# Designing a minibinder against a TF-B3 domain

A protein surface that mixes oily side chains with acids and bases poses an awkward chemical problem. Covering its nonpolar parts can also strip water from nearby charges, and a binder has to balance the gain against the cost. The site here, on a TF-B3 domain-containing protein from Brassicaceae, is such a surface.

Target sequence: MIHRSLTDSDLCYGGPLNLPKRDFESYILPEMENVMVQNLGSSNGVEVKIHILEEGYEADDYTITLIKKTSYKFIAGWSNIAKAKGYITGDEIGLLWDKIAEKFFLRLIK

Starting minibinder, 72 residues: MHLTVESSTVSPDGTSLTLTGRVEADEGVVILRVELGGITDDAERNYARAFDRLLDLFEDYERREAERAARQ

Here is the predicted structure of the unmutated complex.
Amino acid sequence: MIHRSLTDSDLCYGGPLNLPKRDFESYILPEMENVMVQNLGSSNGVEVKIHILEEGYEADDYTITLIKKTSYKFIAGWSNIAKAKGYITGDEIGLLWDKIAEKFFLRLIK
Amino acid sequence: MHLTVESSTVSPDGTSLTLTGRVEADEGVVILRVELGGITDDAERNYARAFDRLLDLFEDYERREAERAARQ
Repeated sequence: MIHRSLTDSDLCYGGPLNLPKRDFESYILPEMENVMVQNLGSSNGVEVKIHILEEGYEADDYTITLIKKTSYKFIAGWSNIAKAKGYITGDEIGLLWDKIAEKFFLRLIK
Repeated sequence: MHLTVESSTVSPDGTSLTLTGRVEADEGVVILRVELGGITDDAERNYARAFDRLLDLFEDYERREAERAARQ
């Protein structure tokens, strides 16, 4: 599971969430399908599902774009999630790719 | 430390869902298992509920290991 402590720039409107390259390549890439991994470097990236784990029983998945440039990042949709869930600077999130469900799971960590 | 979901199995009588996770840590491998009873016909919701419990176990394990290492 990748851990991120959110900064002001992570919460900017329309801004991306950067994912640590070493953690992503160590924990997430080995569990992804090869075709998806190849498409991460494309100009448009790859649309993926992300499920937000919270006690409110919201089961809805979000769609977000994952892209590889010099590092990995969520673009197009991240700031909407952060706004909808009310994340603030200093919040810690945990992120995990689940190869069985073929989606990301995200949890706010205290 | 790293958690991988290895398997998801519905019981033969259809009443429970078992998730098995593998935790790779510096000193070895730990297997976490969650059995969620009273599952419904909403498979995605059943899975999300079971996964939420698996992460609770993982985070508790991760926290306890961090505390143990800090005291050595």

All structures and binding effects described here are computed predictions, not measurements. Each variant is made from the working design, the best so far, and compared with it. Residues belong to the binder unless they are marked as the target's.

## The binder's first strand and helix

What happens when V5F and S8Y put aromatic rings on the first strand, and E62Y adds another to the helix?

Result: The variant ranks lower. Neither it nor the starting design has a reliably predicted position on the target, so contacts cannot explain the drop.

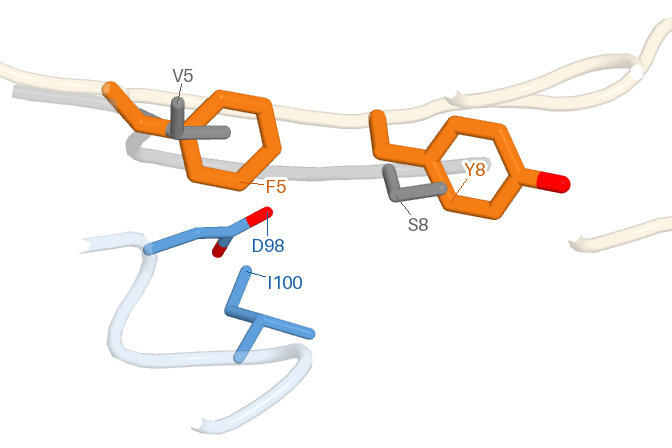
V5F and S8Y near target D98 and I100, with old side chains in gray, new ones in orange and target residues in blue. Only one of the repeated predictions is pictured each time, with dashes for its possible hydrogen bonds; the text goes by what most predictions agree on, which may be fewer bonds.

Does moving a negative charge along the helix, through L55D and E59M, make a difference?

Result: Predicted affinity is lower. An acid replaces a nonpolar residue at 55 and the reverse happens a turn later, but the binder's placement remains too uncertain to say which matters.

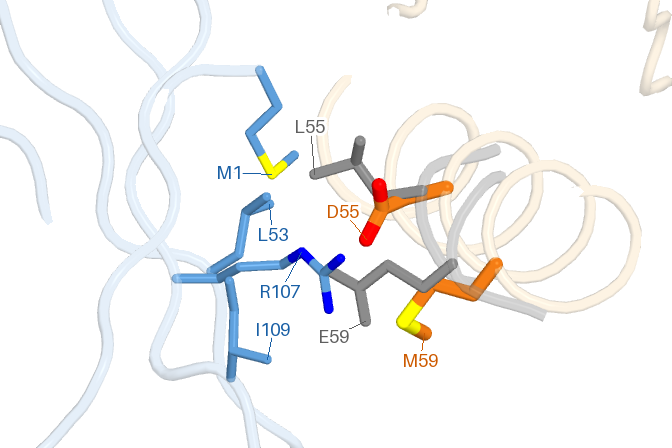
L55D and E59M with target M1, L53, R107 and I109.

What if F51S and D52F shift a phenyl ring one step along the helix?

Result: This is inferior by the score. The pair also removes an acid and adds a small hydroxyl side chain, and no dependable binding arrangement emerges.

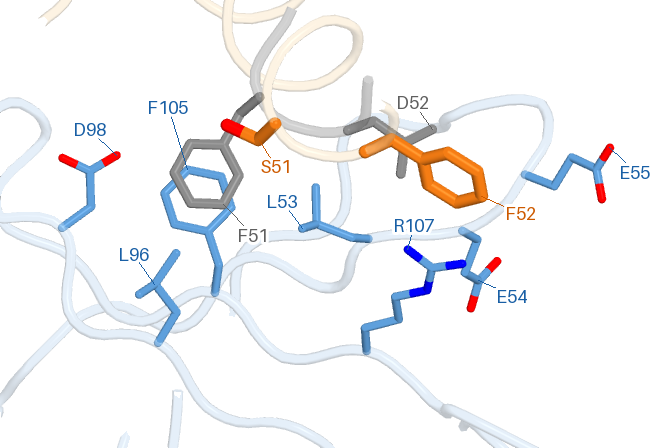
F51S and D52F beside target L53, E55, L96, F105 and R107.

How does the helix fare with A48Y, L55Q and E62L?

Result: The design ranks below the start. Position 48 gains bulk, 55 turns polar and 62 loses its charge, with no trustworthy contacts to interpret.

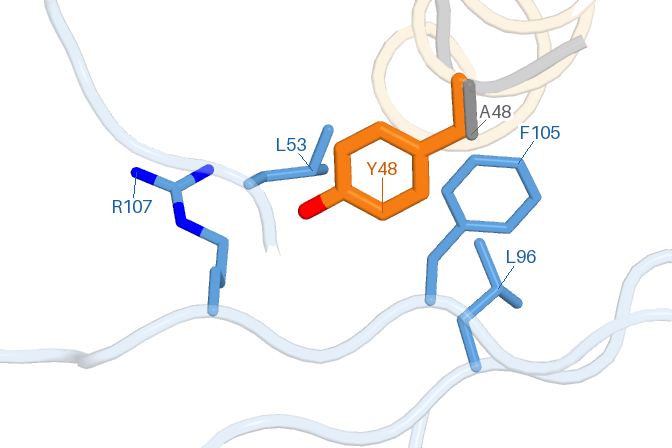
A48Y near target L53, L96, F105 and R107, with the old binder laid onto the new pose.

What do H2M in the strand and E62S in the helix do?

Result: The ranking is essentially unchanged. Trading histidine for a flexible nonpolar chain and glutamate for a small neutral one leaves the placement unresolved, and neither mutation is kept.

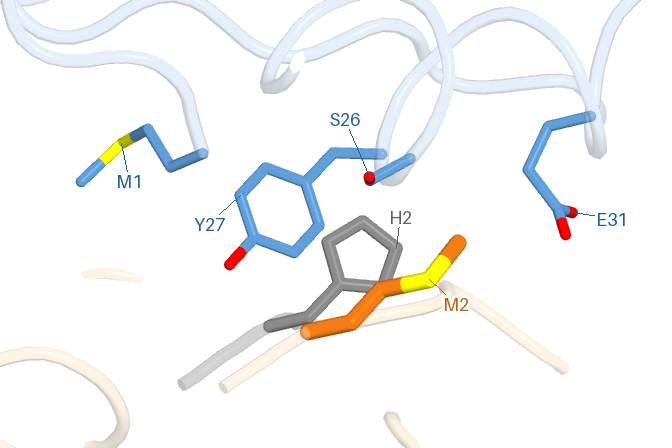
H2M with target M1, S26, Y27 and E31.

What about larger side chains, with M1W at the binder's tip and F51Y in its helix?

Result: Predicted affinity falls. The new indole and hydroxyl bring no convincing fit, and the starting sequence remains the working design.

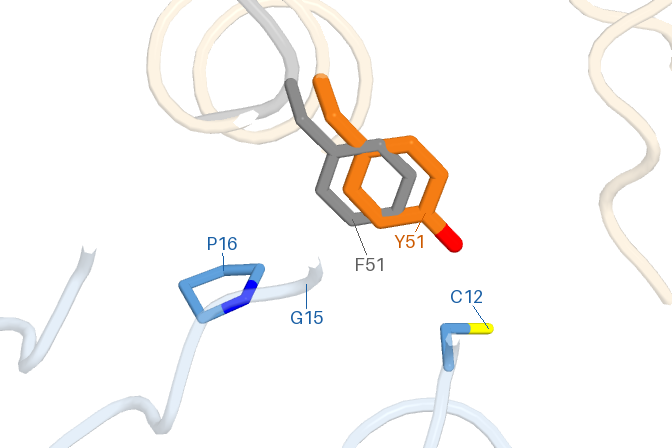
F51Y near target C12, G15 and P16, with the old binder superimposed on the new pose.

How much do two conservative strand mutations, T4S and V5T, matter?

Result: The variant ranks far higher and becomes the working design. The binder now has a well-defined place on the target. T5 hydrogen-bonds to target D98, rests against target D98 and I100, and makes a backbone hydrogen bond to target K99. S4 only grazes target E31 and K99.

Threonine keeps valine's strand-friendly branched shape but swaps a methyl for a hydroxyl, which plausibly suits a spot between an acid and an isoleucine. The contacts point to V5T, although the two mutations are not tested separately.

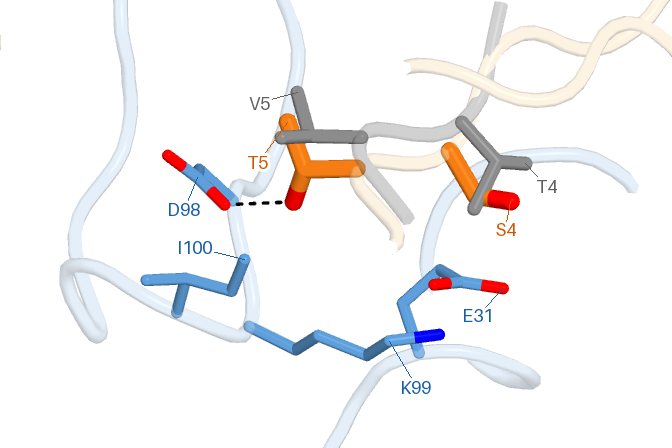
T4S and V5T beside target E31, D98, K99 and I100.

## The helix across the target's strands

What follows from R45F, A48L and F58D, all on the helix?

Result: Predicted affinity is lower. F45 lies against target Y57 as arginine did, and L48 extends alanine's contact with target H51 to target Y57 and F105. However, D58 gives up phenylalanine's contact with target M1. E59 also leaves that methionine, Y47 leaves target F105, and D52 loses its backbone hydrogen bond to target R107. These losses may outweigh both the extra packing and a new salt bridge from E44 to target K103.

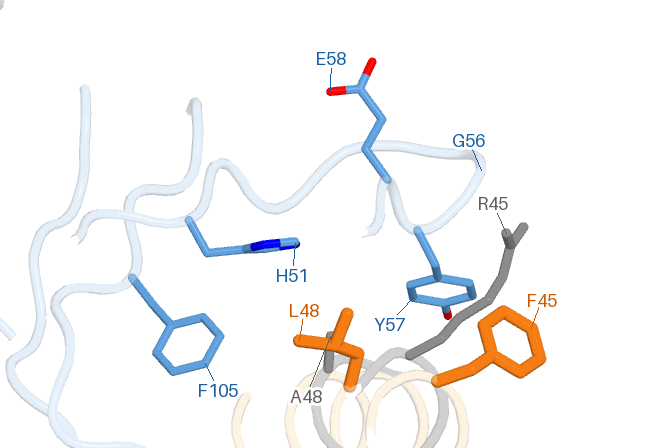
R45F and A48L with target H51, Y57, E58 and F105.

How does the middle of the helix respond to A48N, F51M and D52L?

Result: The variant is far superior by the score, and all three mutations carry forward. N48 stays against target H51 and adds a hydrogen bond to target K103. M51 covers the same target residues as phenylalanine: L53, L96, D98 and F105. L52 loses aspartate's salt bridge to target R107 but keeps the backbone hydrogen bond, and touches target E55 as well as L53.

Nearby, E44 forms a salt bridge with target K103, and R45 leaves target Y57 to pair with target E58. A flexible methionine and an uncharged leucine may seat the helix better, though the credit belongs to the group.

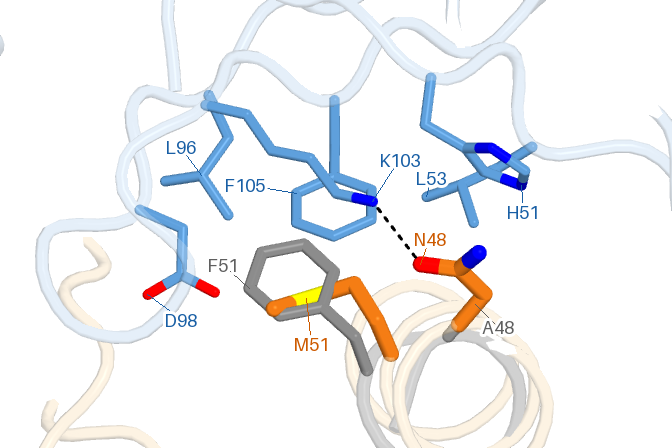
A48N and F51M among target H51, L53, L96, D98, K103 and F105.

## Around target D98 and R107

What do T5R and E6W in the strand do, together with E62L in the helix?

Result: The design ranks far lower. R5 holds no consistent contact, so threonine's hydrogen bonds disappear. W6, replacing a glutamate that only skims target I100, lies along target L96, W97 and D98 and hydrogen-bonds to that aspartate, while M51 loses touch with it. Position 62 stays marginal. The tryptophan's new contacts appear to be a poor substitute for the threonine's.

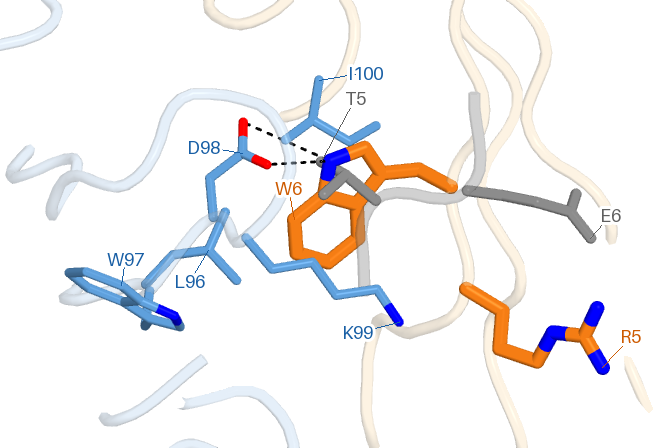
T5R and E6W beside target L96, W97, D98, K99 and I100.

What if L52E adds an acid to the middle of the helix while E62I removes one farther along?

Result: Predicted affinity is much lower. Leucine's packing against target L53 and E55 gives way to glancing contacts with target L53, E54 and R107. M51 also loses target L53, R53 loses its salt bridge to target E55, and I62 has no lasting partner. Repulsion between E52 and the target's acidic loop is one plausible cause.

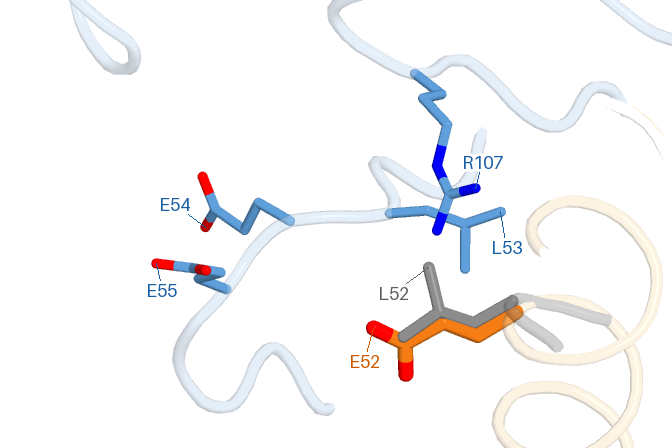
L52E with target L53, E54, E55 and R107.

How do the charge changes T5E in the strand and E44R in the helix play out?

Result: The variant is far inferior by the score, and its placement becomes unreliable. In the earlier arrangement, E5 would face the acidic target D98, and R44 would face target K103, formerly its position's salt-bridge partner. Either repulsion could outweigh the relief of removing E44 from beside target D61.

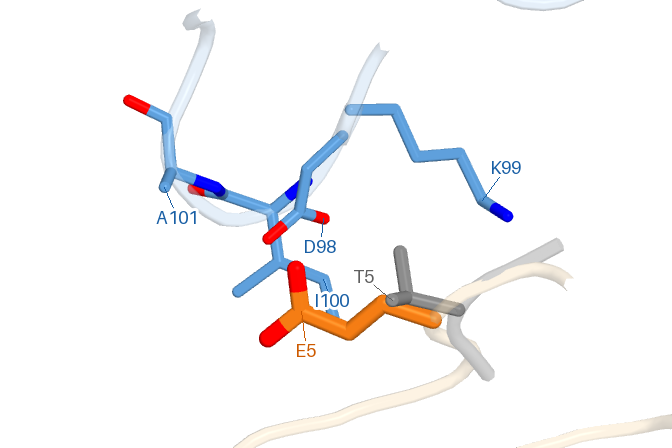
T5E near target D98, K99, I100 and A101, with the variant laid onto the earlier design's pose.

What is the effect of Y47T, N48D and M51I, clustered on the helix?

Result: The design ranks much lower, with no clear docking position. Threonine is probably too short to replace Y47, which hydrogen-bonds to target D98 and spreads over target I100, A101 and F105. The other mutations put a charge beside target H51 and a branched chain where methionine fits, so any of the three could contribute.

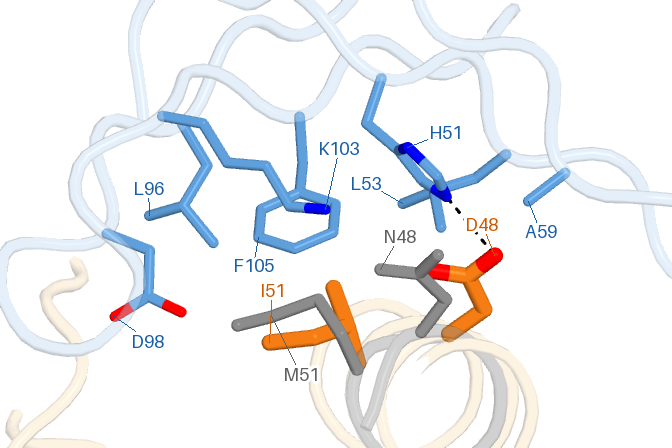
N48D and M51I overlaid on the earlier design's pose, near target H51, L53, L96, K103 and F105.

Do S8M in the strand and D56Q in the helix shift the balance?

Result: Predicted affinity is about the same, and the working design stays. Q56 loses the salt bridge to target R107. M8 only brushes target I100, which serine touches more fully, and T5 loses its packing there, while H2 gains a hydrogen bond to the backbone of target M1. The D56 salt bridge seems dispensable, unless that gain masks its loss.

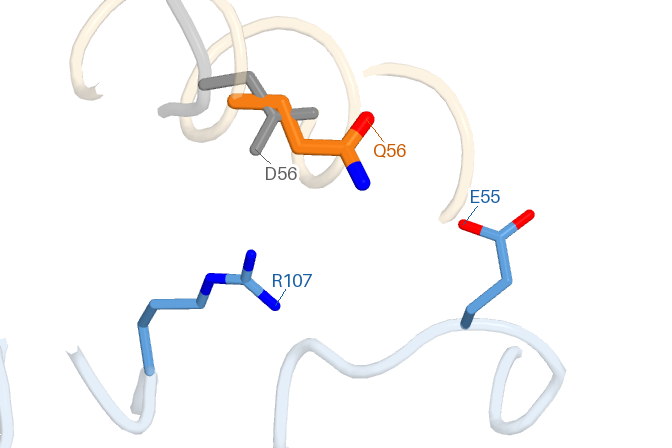
D56Q beside target E55 and R107.

What comes of enlarging two neighboring strand residues with E6Y and S7L?

Result: The variant ranks lower. Both positions make only faint contact with target I100 before and after, so the added bulk buys no packing. The contacts do not explain the decline.

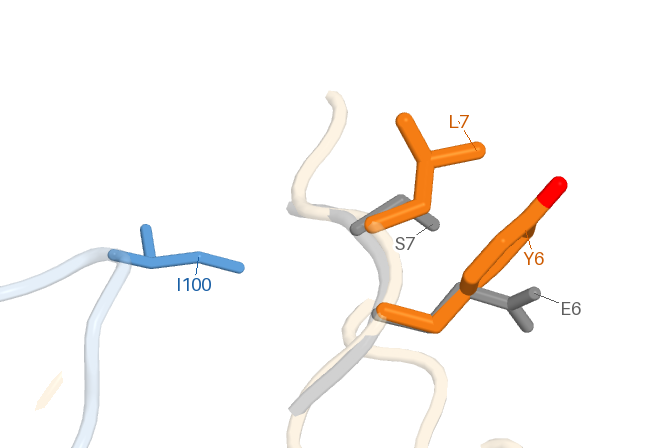
E6Y and S7L near target I100.

How do T5Q in the strand and Y47L in the helix fare together?

Result: Predicted affinity drops sharply, and the binder can no longer be placed with confidence. Both original residues hydrogen-bond to target D98. Leucine's side chain cannot do so, and glutamine carries its polar group farther out than threonine, so the pair probably disrupts this shared anchor.

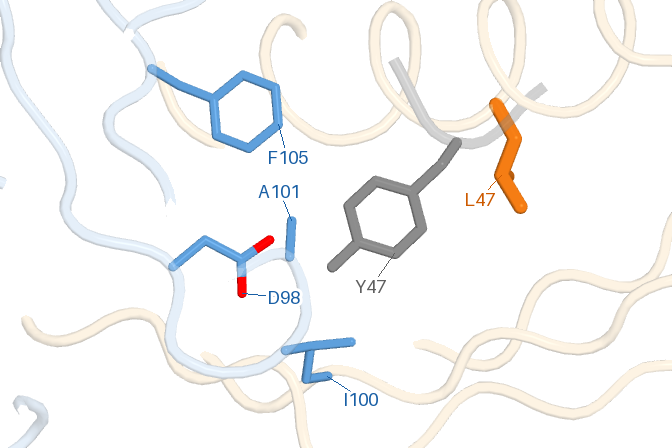
Y47L near target D98, I100, A101 and F105, with the variant superimposed on the earlier design's pose.

What if E44D shortens one helix side chain while M51W enlarges another?

Result: By the score this is far inferior, and the binding geometry becomes uncertain. Tryptophan may be too bulky for methionine's place among target L53, L96 and F105, and aspartate may fall short of target K103. The two effects cannot be separated.

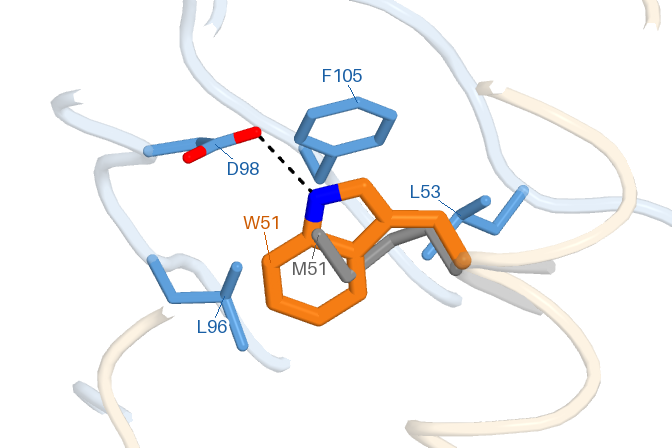
M51W with target L53, L96, D98 and F105.

## The flanks and center of the interface

What do L55V and E59L change in the later turns of the helix?

Result: The variant ranks higher, and both mutations join the working design. V55 keeps leucine's contacts with target M1, L53 and R107. L59 exchanges a salt bridge to target R107 for nonpolar contact with target I109. L52 now leans on target R107 and E62 hydrogen-bonds to target H3, while S8 loses its packing with target I100 and R53 its salt bridge to target E55. Exposed ion pairs compete with water, so nonpolar packing may be worth more here.

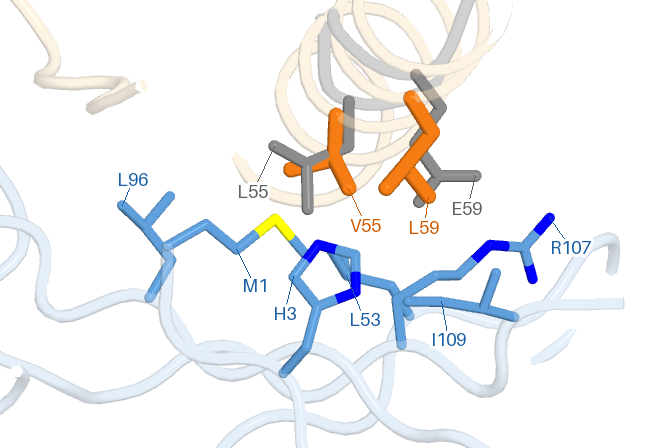
L55V and E59L among target M1, H3, L53, R107 and I109.

And what of two ring-bearing replacements, S4Y in the strand and M51H in the helix?

Result: Predicted affinity is lower. Y4 makes fuller contact with target E31 than serine does. The binder's H51 stays against target L96 and F105 and hydrogen-bonds to target D98, but loses target L53. N48 and R49 gain contacts with target E58, while T5 loses its backbone hydrogen bond to target K99. That loss, or a polar ring on a largely oily patch, may cancel the gains.

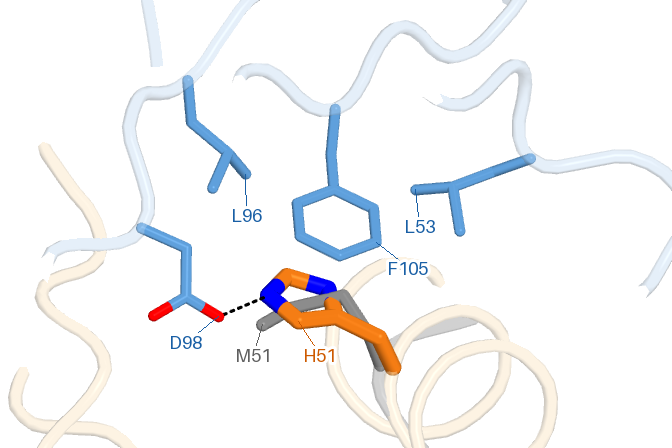
M51H beside target L53, L96, D98 and F105.

## The whole interface

The best design overall carries T4S, V5T, A48N, F51M, D52L, L55V and E59L. It ranks far higher than the start, and its interface is predicted with confidence.

Final sequence: MHLSTESSTVSPDGTSLTLTGRVEADEGVVILRVELGGITDDAERNYNRAMLRLVDLFLDYERREAERAARQ

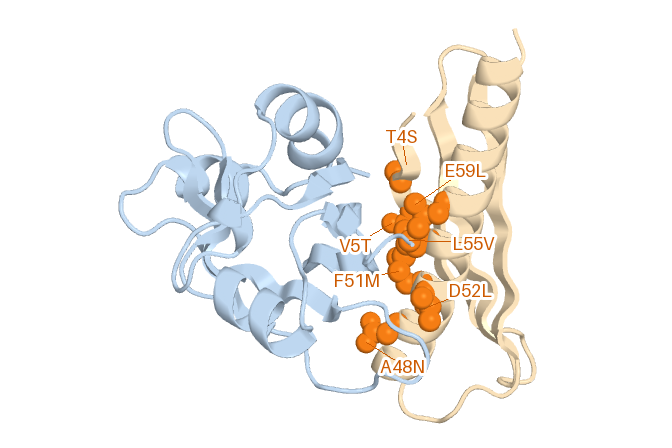
The final complex, with the target in pale blue, the binder in pale orange and side chains that differ from the start as orange spheres.

What does this target want from a binder? Every variant combines mutations, so the preferences at single positions are inferences. The predictions favor two hydroxyl-bearing residues at target D98: a compact threonine at position 5 and a tyrosine at 47, whose ring also covers target I100 and F105.

Along the helix, they favor a nonpolar stripe. Flexible M51 lies over target L53, L96 and F105, aliphatic L52 and V55 meet target L53 and R107, F58 covers target M1, and L59 reaches target I109. Polar partners line the edge, with E44 and N48 at target K103, R45 at target E58, and E62 at target H3.

The predictions argue against long or charged residues at 5, nonaromatic replacements at 47, tryptophan or histidine at 51, and acids at 52 or 58. They give little reason to preserve a salt bridge to target R107 at the expense of nonpolar packing.